# Mutations in a minibinder against a YHS domain-containing protein

The target is a bacterial YHS domain-containing protein.

Target sequence: MKYAMIVCFMLVSVYAGEKKDFIRMDKKGVAVDGYDVVAYFVQGKPTKGQDKFVQEWRGAKWLFSSSENLEKFKKSPQKYAPQFGGFCAWAVGNGYTAKIDPTAWKIVDQKLYLNYNHSIQKQWEKDRKNLIHSGHKNWPKLVKKHLEKKSKK

Starting minibinder: QRREIRRLIRRFERLRERRGYDDDDFEFLFFLLKRQIDNGELTVDKALDAIEEFLDDEAAFERFLREAQ

Here is the predicted structure of the unmutated complex.
Amino acid sequence: MKYAMIVCFMLVSVYAGEKKDFIRMDKKGVAVDGYDVVAYFVQGKPTKGQDKFVQEWRGAKWLFSSSENLEKFKKSPQKYAPQFGGFCAWAVGNGYTAKIDPTAWKIVDQKLYLNYNHSIQKQWEKDRKNLIHSGHKNWPKLVKKHLEKKSKK
Amino acid sequence: QRREIRRLIRRFERLRERRGYDDDDFEFLFFLLKRQIDNGELTVDKALDAIEEFLDDEAAFERFLREAQ
């Protein structure tokens, strides 16, 4: 009884310590419209991935432009994955989720943010400190909403 | 001005029902259009046109958003 409660508490604590997240993906389950998320950091530009360099992570397929970038993602996926599940950072900062343009991107404090288009990107950059902060406040609620939609289908 | 915003809300609600509750991009569209109206950057009539255009041609709507900026 006493040991079973301790083990159960430890298992619950470990499970509760895992962050629930939701990755924006297309109909084929591909994240970031098939763009290589490592390439933003390493090559400094938006780069399309290839089907032969793929990693499944957090329920999505992630494509890469090289075996080297694929291996970097495998070792540290959270380092390269975009913030807010790859949804528009400006939208999340305002309490919404929206699609993105993979060419509307910014790295801030070693974290990748994507936006709806270049016009929204410019608006986001003007207020990014506040929108990053509010985005983090909003994101857990948006994740819950998306997970609830997924479970009903 | 207040009556015009209510007209936008009612039109949005009717179109949302046809498209479904799960269209996050459509909800974001409404937020963007309302924000532009509140900022004086867009009229309600043009926002209503943009909503109809979005339902018919998403690419045309994306061009509209770029030009409105």
């Amino acid at each position: 009884m006493k040991y079973a409660m301790i083990v159960c508490f430890m298992l619950v604590s470990v499970y509760a310590g895992e962050k629930k997240d939701f990755i924006r993906m297309d109909k084929k389950g591909v994240a970031v419209d098939g763009y290589d998320v490592v390439a933003y950091f390493v090559q400094g530009k938006p780069t399309k991935g290839q089907d032969k360099f793929v990693q499944e992570w957090r329920g999505a397929k992630w494509l890469f432009s090289s075996s080297e970038n694929l291996e970097k993602f495998k070792k540290s996926p959270q380092k390269y994955a975009p913030q807010f599940g790859g949804f528009c950072a400006w939208a999340v900062g305002n309490g919404y989720t929206a699609k993105i343009d993979p060419t509307a991107w910014k790295i801030v404090d070693q974290k990748l943010y994507l936006n709806y288009n270049h016009s929204i990107q410019k608006q986001w950059e003007k207020d990014r400190k506040n929108l990053i902060h509010s985005g983090h406040k909003n994101w857990p609620k948006l994740v819950k909403k998306h997970l609830e939609k997924k479970s009903k289908k | 001005q207040r009556r015009e915003i209510r007209r936008l809300i009612r039109r949005f609600e009717r179109l949302r029902e046809r498209r479904g509750y799960d269209d996050d991009d459509f909800e974001f569209l409404f937020f963007l259009l309302k924000r532009q109206i509140d900022n004086g950057e867009l009229t309600v009539d043009k926002a209503l046109d943009a909503i109809e255009e979005f339902l018919d041609d998403e690419a045309a709507f994306e061009r509209f958003l770029r030009e409105a900026q």

All structures and outcomes described here are computational predictions, and none has been tested experimentally.

## D24E and A68L

Mutating the starting binder with D24E and A68L is expected to hurt. Binder D24 hydrogen-bonds to target T97 and forms a salt bridge with K149, while A68 has no stable contact. Glutamate keeps the charge but reaches farther, and leucine adds bulk. The mutant cannot be placed reliably, and the contacts do not show why. The starting design remains the template, the best design so far.

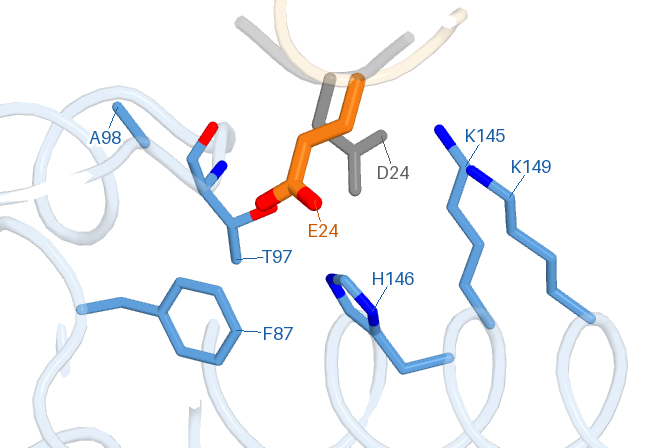
D24E near target T97, K145 and K149, with the old side chain in gray, the new one in orange and target residues in blue. The close-ups each come from a single predicted structure, whose polar contacts are dashed; the discussion ignores those that don't recur across predictions.

## F28K and E62K

The calculation disfavors F28K with E62K. Binder F28, in helix 2, lies against target W90, A91, Y96, A98 and Y116, a largely nonpolar patch ill suited to a charge. E62K turns a salt bridge with target K99 into a possible repulsion. Either could explain why no dependable binding mode emerges.

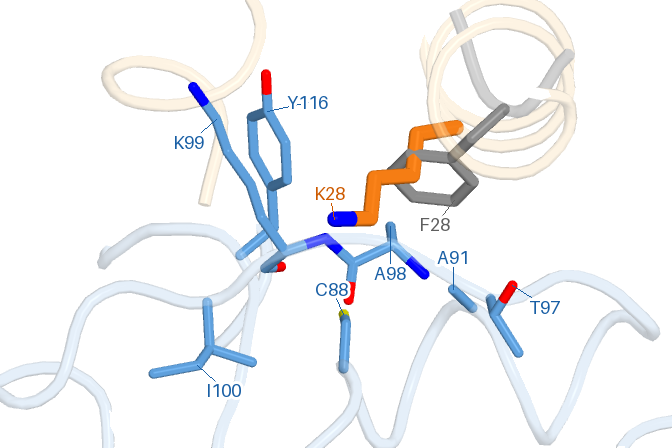
F28K overlaid on the template's pose, near target A91, A98 and Y116.

## D22E and R35L

Together, D22E and R35L are expected to reduce affinity. Binder D22, in a loop, rests against target K149, and R35 against W90. Leucine is shorter than arginine and lacks the flat, charged end that suits a tryptophan ring. That loss may matter, but the mutant's position is too uncertain to tell.

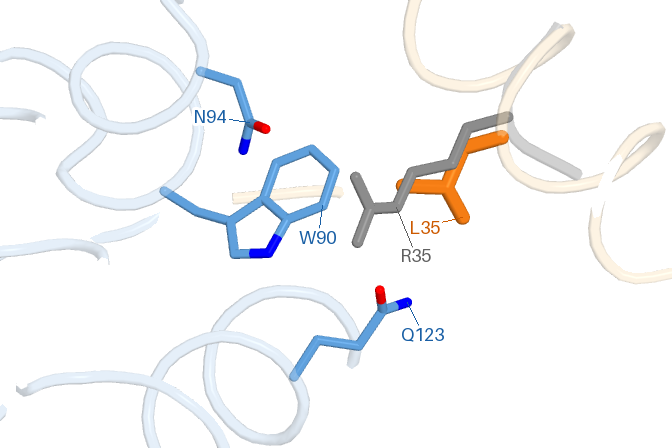
R35L superimposed on the template's pose, beside target W90, N94 and Q123.

## D25E and Q69P

D25E with Q69P is favored by the calculation. Binder D25 leans on target K99 and hydrogen-bonds to its backbone, whereas E25 only grazes it. At the C-terminus, Q69 brushes target S119 and Q123, while P69 makes a backbone hydrogen bond to Q123, perhaps helped by proline's rigidity.

Elsewhere, binder E27 gains a salt bridge to target K145, and R35 a hydrogen bond to Q123. Binder D22 loses its contact with K149, D24 its bond to T97, and E58 its salt bridge to K99. Both mutations enter the template.

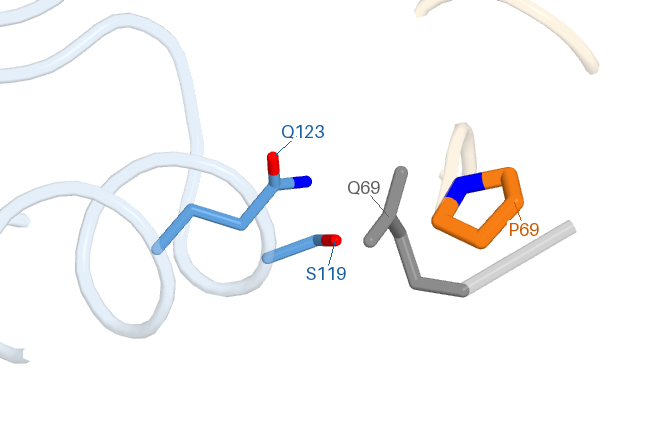
Q69P beside target S119 and Q123.

## F31V, L65T and A68Q

The combination of F31V, L65T and A68Q is expected to hurt badly. Binder F31 sits against target W90, N94 and Y96, a surface that valine probably cannot cover as well. L65 in helix 4 and A68 just beyond it make only glancing contacts around target N117, and both become polar. The resulting complex is poorly defined.

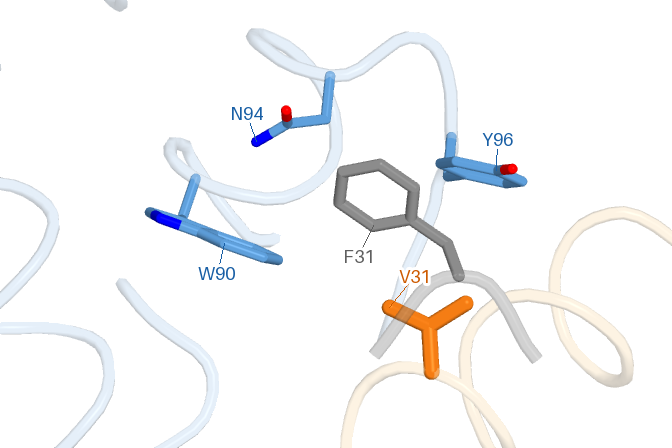
F31V with target W90, N94 and Y96.

## E27D and R66Q

E27D and R66Q leave predicted affinity about unchanged. The shorter binder D27 still meets target Y96 but loses the salt bridge to K145, while D22 gains one to K149, possibly in compensation. Q66 skims target N117 just as R66 does. Neither mutation is kept.

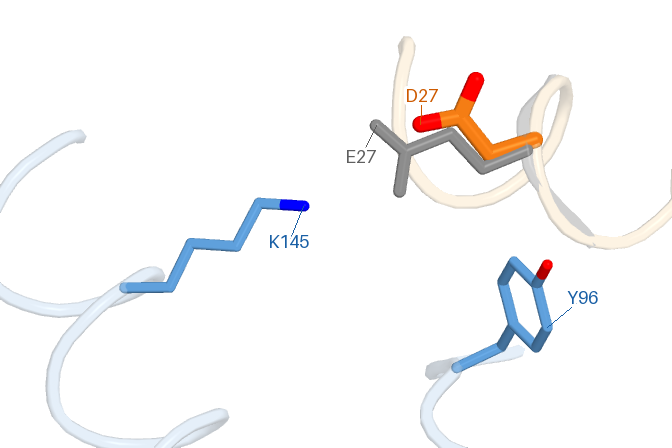
E27D beside target Y96 and K145.

## E25I, L65E and R66L

The calculation strongly disfavors E25I, L65E and R66L as a set. These binder positions touch the target only lightly: E25 at K99, L65 at Y116 and N117, and R66 at N117. Such faint contacts do little to explain the loss of a clear binding mode, though a new charge beside the Y116 ring may be costly.

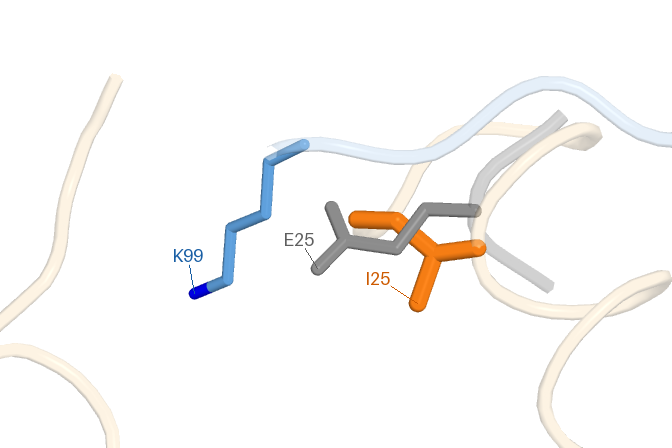
E25I overlaid on the template's pose, near target K99.

## L29W and R35K

Predicted affinity falls with L29W and R35K. Binder L29 just reaches target Y116, and tryptophan needs much more room. Lysine preserves the charge of binder R35 but not the guanidinium group, which may be useful for lying against target W90 and bonding to Q123. With the mutant's placement unresolved, both explanations are tentative.

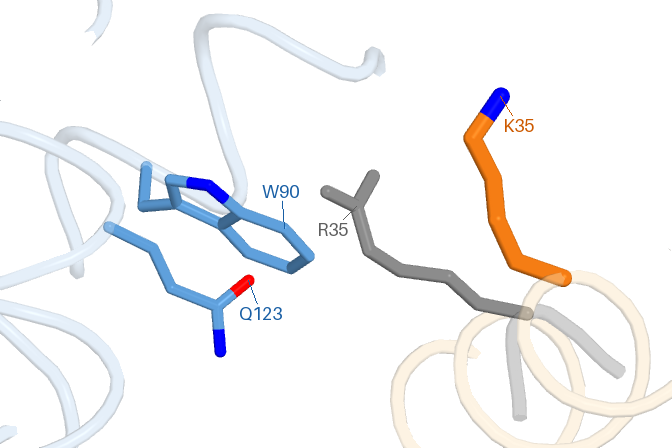
R35K laid onto the template's pose, with target W90 and Q123.

## F31V, L65Y and P69Y

A large loss of affinity is expected from F31V, L65Y and P69Y. The binder again gives up its ring against target W90, N94 and Y96. It also acquires two bulky tyrosines, one near target Y116 and one replacing the proline that bonds to Q123. No trustworthy arrangement results, and the shared F31V is a suspect.

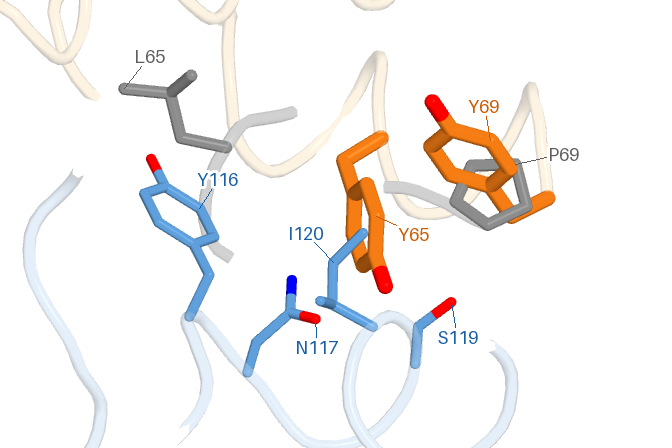
P69Y and L65Y superimposed on the template's pose, near target Y116, N117, S119 and I120.

## E27D and L32Y

Pairing E27D with L32Y is expected to hurt. E27D shortens the binder side chain that reaches target Y96 and K145, but it was tolerated alongside R66Q. Suspicion therefore falls on position 32, where leucine fits against target W90 and tyrosine may be too large. The model cannot settle on a position for this mutant.

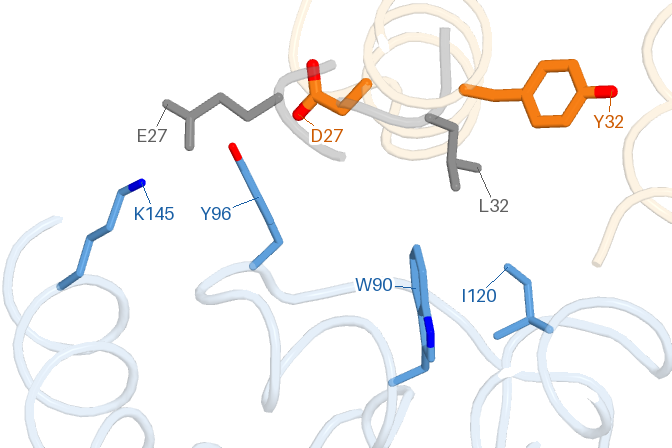
E27D and L32Y overlaid on the template's pose, with target W90, Y96, I120 and K145.

## E27L and R35Q

E27L with R35Q is heavily disfavored by the calculation. Both remove a charge from binder helix 2. Leucine cannot form the salt bridge to target K145, and glutamine, although able to hydrogen-bond, offers W90 no cation. The docking becomes uncertain, as it does with the earlier replacements of R35.

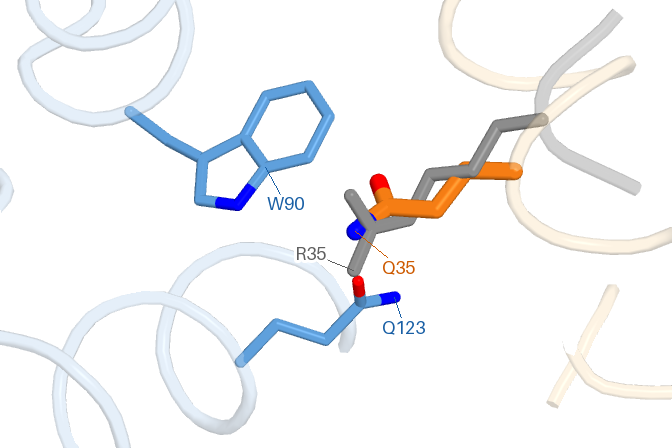
R35Q near target W90 and Q123.

## E25F, L32F and L65N

Introducing E25F, L32F and L65N is expected to reduce affinity sharply, and leaves no credible binding mode. The binder loses an acid near target K99 and trades a leucine near Y116 for a polar amide. Phenylalanine at 32, like tyrosine, may crowd target W90, though the three effects cannot be separated.

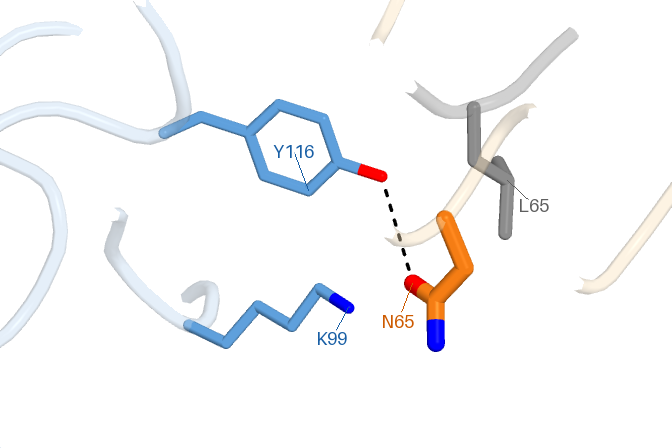
L65N with target K99 and Y116.

## F31A and L65F

The calculation weighs strongly against F31A with L65F. Alanine removes the binder ring that covers target W90, N94 and Y96, and a new ring at position 65, near Y116, does not make up for it. The orientation is again uncertain, consistent with a need for a large side chain at 31.

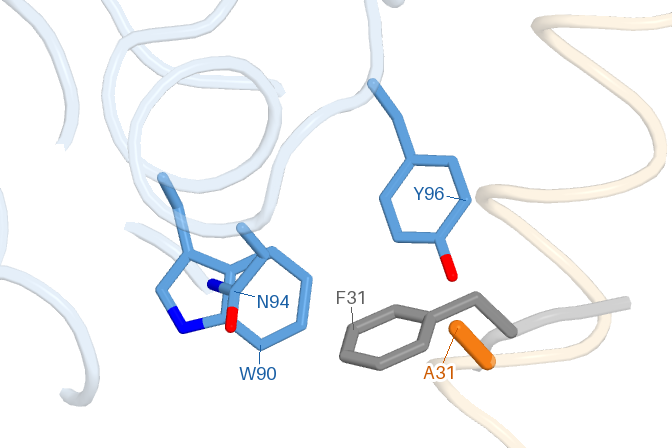
F31A beside target W90, N94 and Y96.

## L29R, R66E and A68L

L29R, R66E and A68L are expected to enhance affinity greatly. Where binder L29 only grazes target Y116, R29 hydrogen-bonds to it. L68 rests against target Q123, offering more surface than alanine, and position 66 exchanges a faint contact with N117 for one with S119.

The binder also shifts. Its E58 gains a salt bridge to target K99 and a hydrogen bond to Y116, and F61 settles against Y116, while R35 loses its bond to Q123. Closer engagement of Y116 plausibly contributes, but no one mutation can be credited. All three join the template.

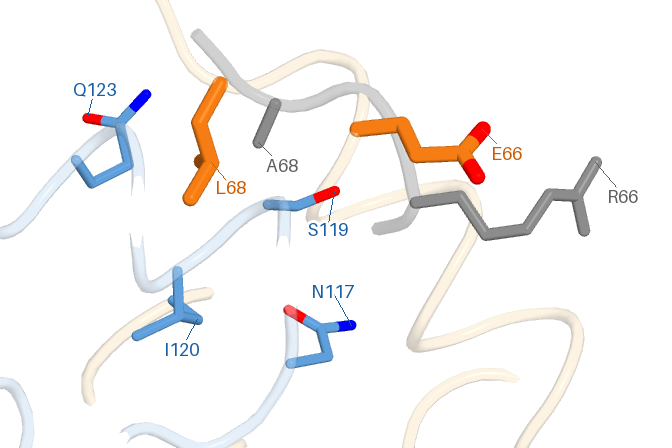
A68L and R66E near target N117, S119, I120 and Q123.

## F61M and L65H

F61M and L65H are expected to hurt considerably. In the template, binder F61 and L65 both lie against target Y116, and L65 also meets I120. Neither the flexible methionine nor the more polar histidine keeps a stable contact. The binder moves, losing the E58 and L68 interactions. New contacts from binder E25 to target K99 and from R35 to Q123 apparently cannot compensate.

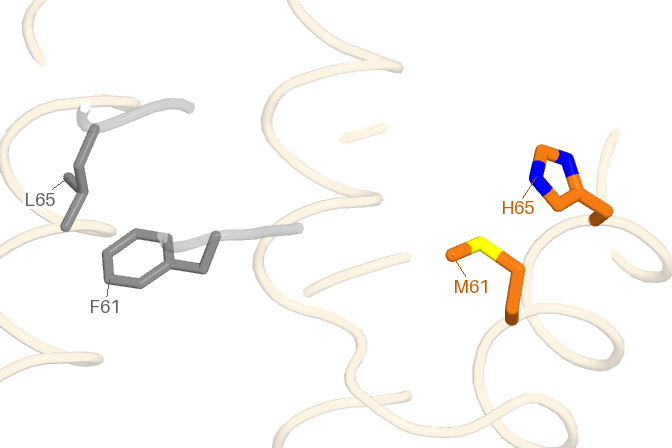
L65H and F61M, with the previous binder overlaid on the new pose and no target residue close enough to draw.

## F28I and L65Y

The pair F28I and L65Y is strongly disfavored by the calculation, which finds no reliable placement. Isoleucine keeps binder position 28 nonpolar but lacks the flat ring that spans the patch between target W90 and Y116. Tyrosine at 65 may fit poorly against target Y116 and I120. Hydrophobicity alone seems insufficient.

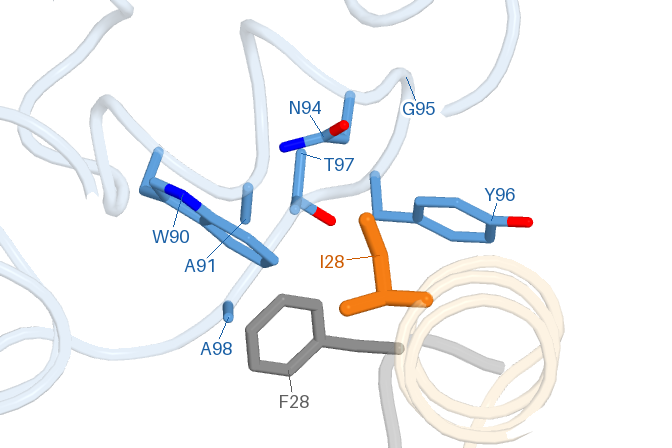
F28I laid onto the template's pose, near target W90, A91, Y96 and A98.

## R18K and D24E

R18K with D24E is expected to help. Binder position 18, in helix 1, has no lasting target contact before or after. D24 forms salt bridges with target K145 and K149 and a hydrogen bond with H146. The longer E24 instead hydrogen-bonds to T97 and lies against T97 and A98. Binder E62 gains a hydrogen bond to target N117, while F28 loses contact with Y96, and E58 with K99 and Y116.

D24E is the likelier contributor, although it is not tested alone. Both mutations are carried forward. D24E and A68L, disfavored together in the starting design, now share the template, suggesting that their effects depend on the surrounding sequence.

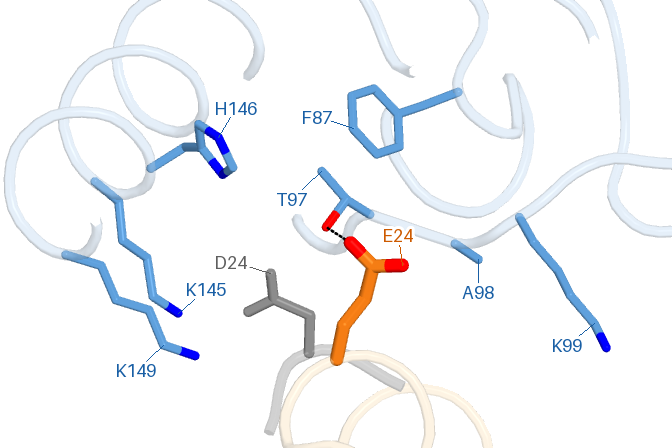
D24E among target T97, A98, K145, H146 and K149.

## F28T and R29S

A steep drop in predicted affinity follows F28T and R29S. Threonine is probably too small and polar to replace the binder ring against target W90, A91, A98 and Y116. Serine removes a like-charge approach to target K99, but is likely too short to keep the hydrogen bond to Y116. The mutant has no well-defined position.

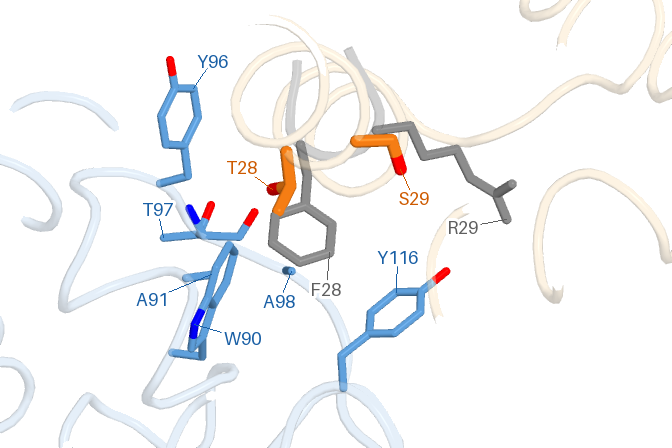
F28T and R29S overlaid on the template's pose, with target W90, A91, A98 and Y116.

## F28N, F31V and F61W

F28N, F31V and F61W are expected to hurt severely. The first two strip away both binder rings that flank target W90, and the third enlarges the ring against Y116. No convincing complex forms in the model. The helix 2 losses could account for this, so the result says little about tryptophan at 61.

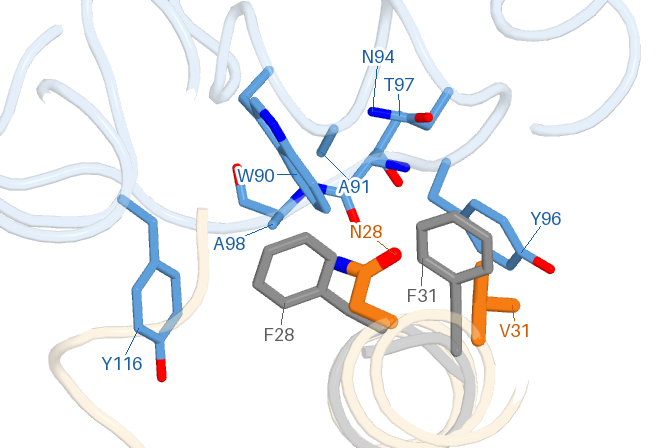
F28N and F31V superimposed on the template's pose, near target W90, N94, Y96 and Y116.

## The final design and the target's preferences

The best design carries R18K, D24E, D25E, L29R, R66E, A68L and Q69P. The calculation favors it strongly over the start and models its interface with confidence.

Final sequence: QRREIRRLIRRFERLREKRGYDDEEFEFRFFLLKRQIDNGELTVDKALDAIEEFLDDEAAFERFLEELP

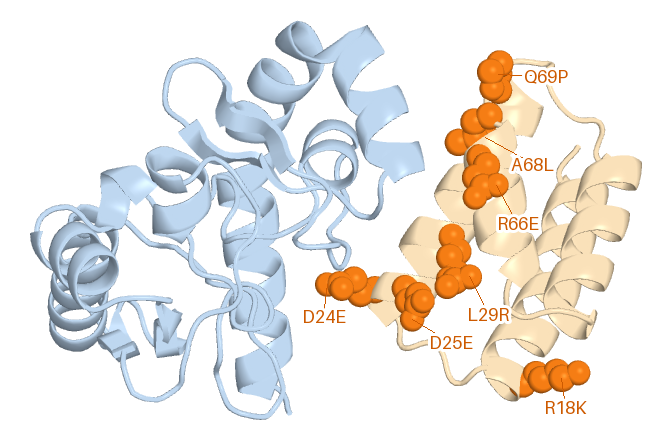
The final complex, with the target in pale blue, the binder in pale orange and the side chains that differ from the start as orange spheres.

The predictions favor a nonpolar core over target W90 and Y116. From helix 2, the binder supplies phenylalanines at 28 and 31, leucine at 32 and arginine at 35, all touching W90. From helix 4, F61 and L65 cover Y116, with L65 also reaching I120.

Around this core, the favored binder has acidic side chains: D23 pairs with target K149, E24 bonds to T97, E27 rests on Y96, and E62 bonds to N117. Binder R29 bonds to Y116 despite lying near K99. At the C-terminus, L68 meets target Q123, and the P69 backbone bonds to Q123 and K126.

The predictions argue against giving up the rings at 28 and 31, placing an aromatic residue at 32, or replacing R35 or L65. Every design changes several residues at once, so these preferences are inferred from recurring patterns rather than isolated mutations.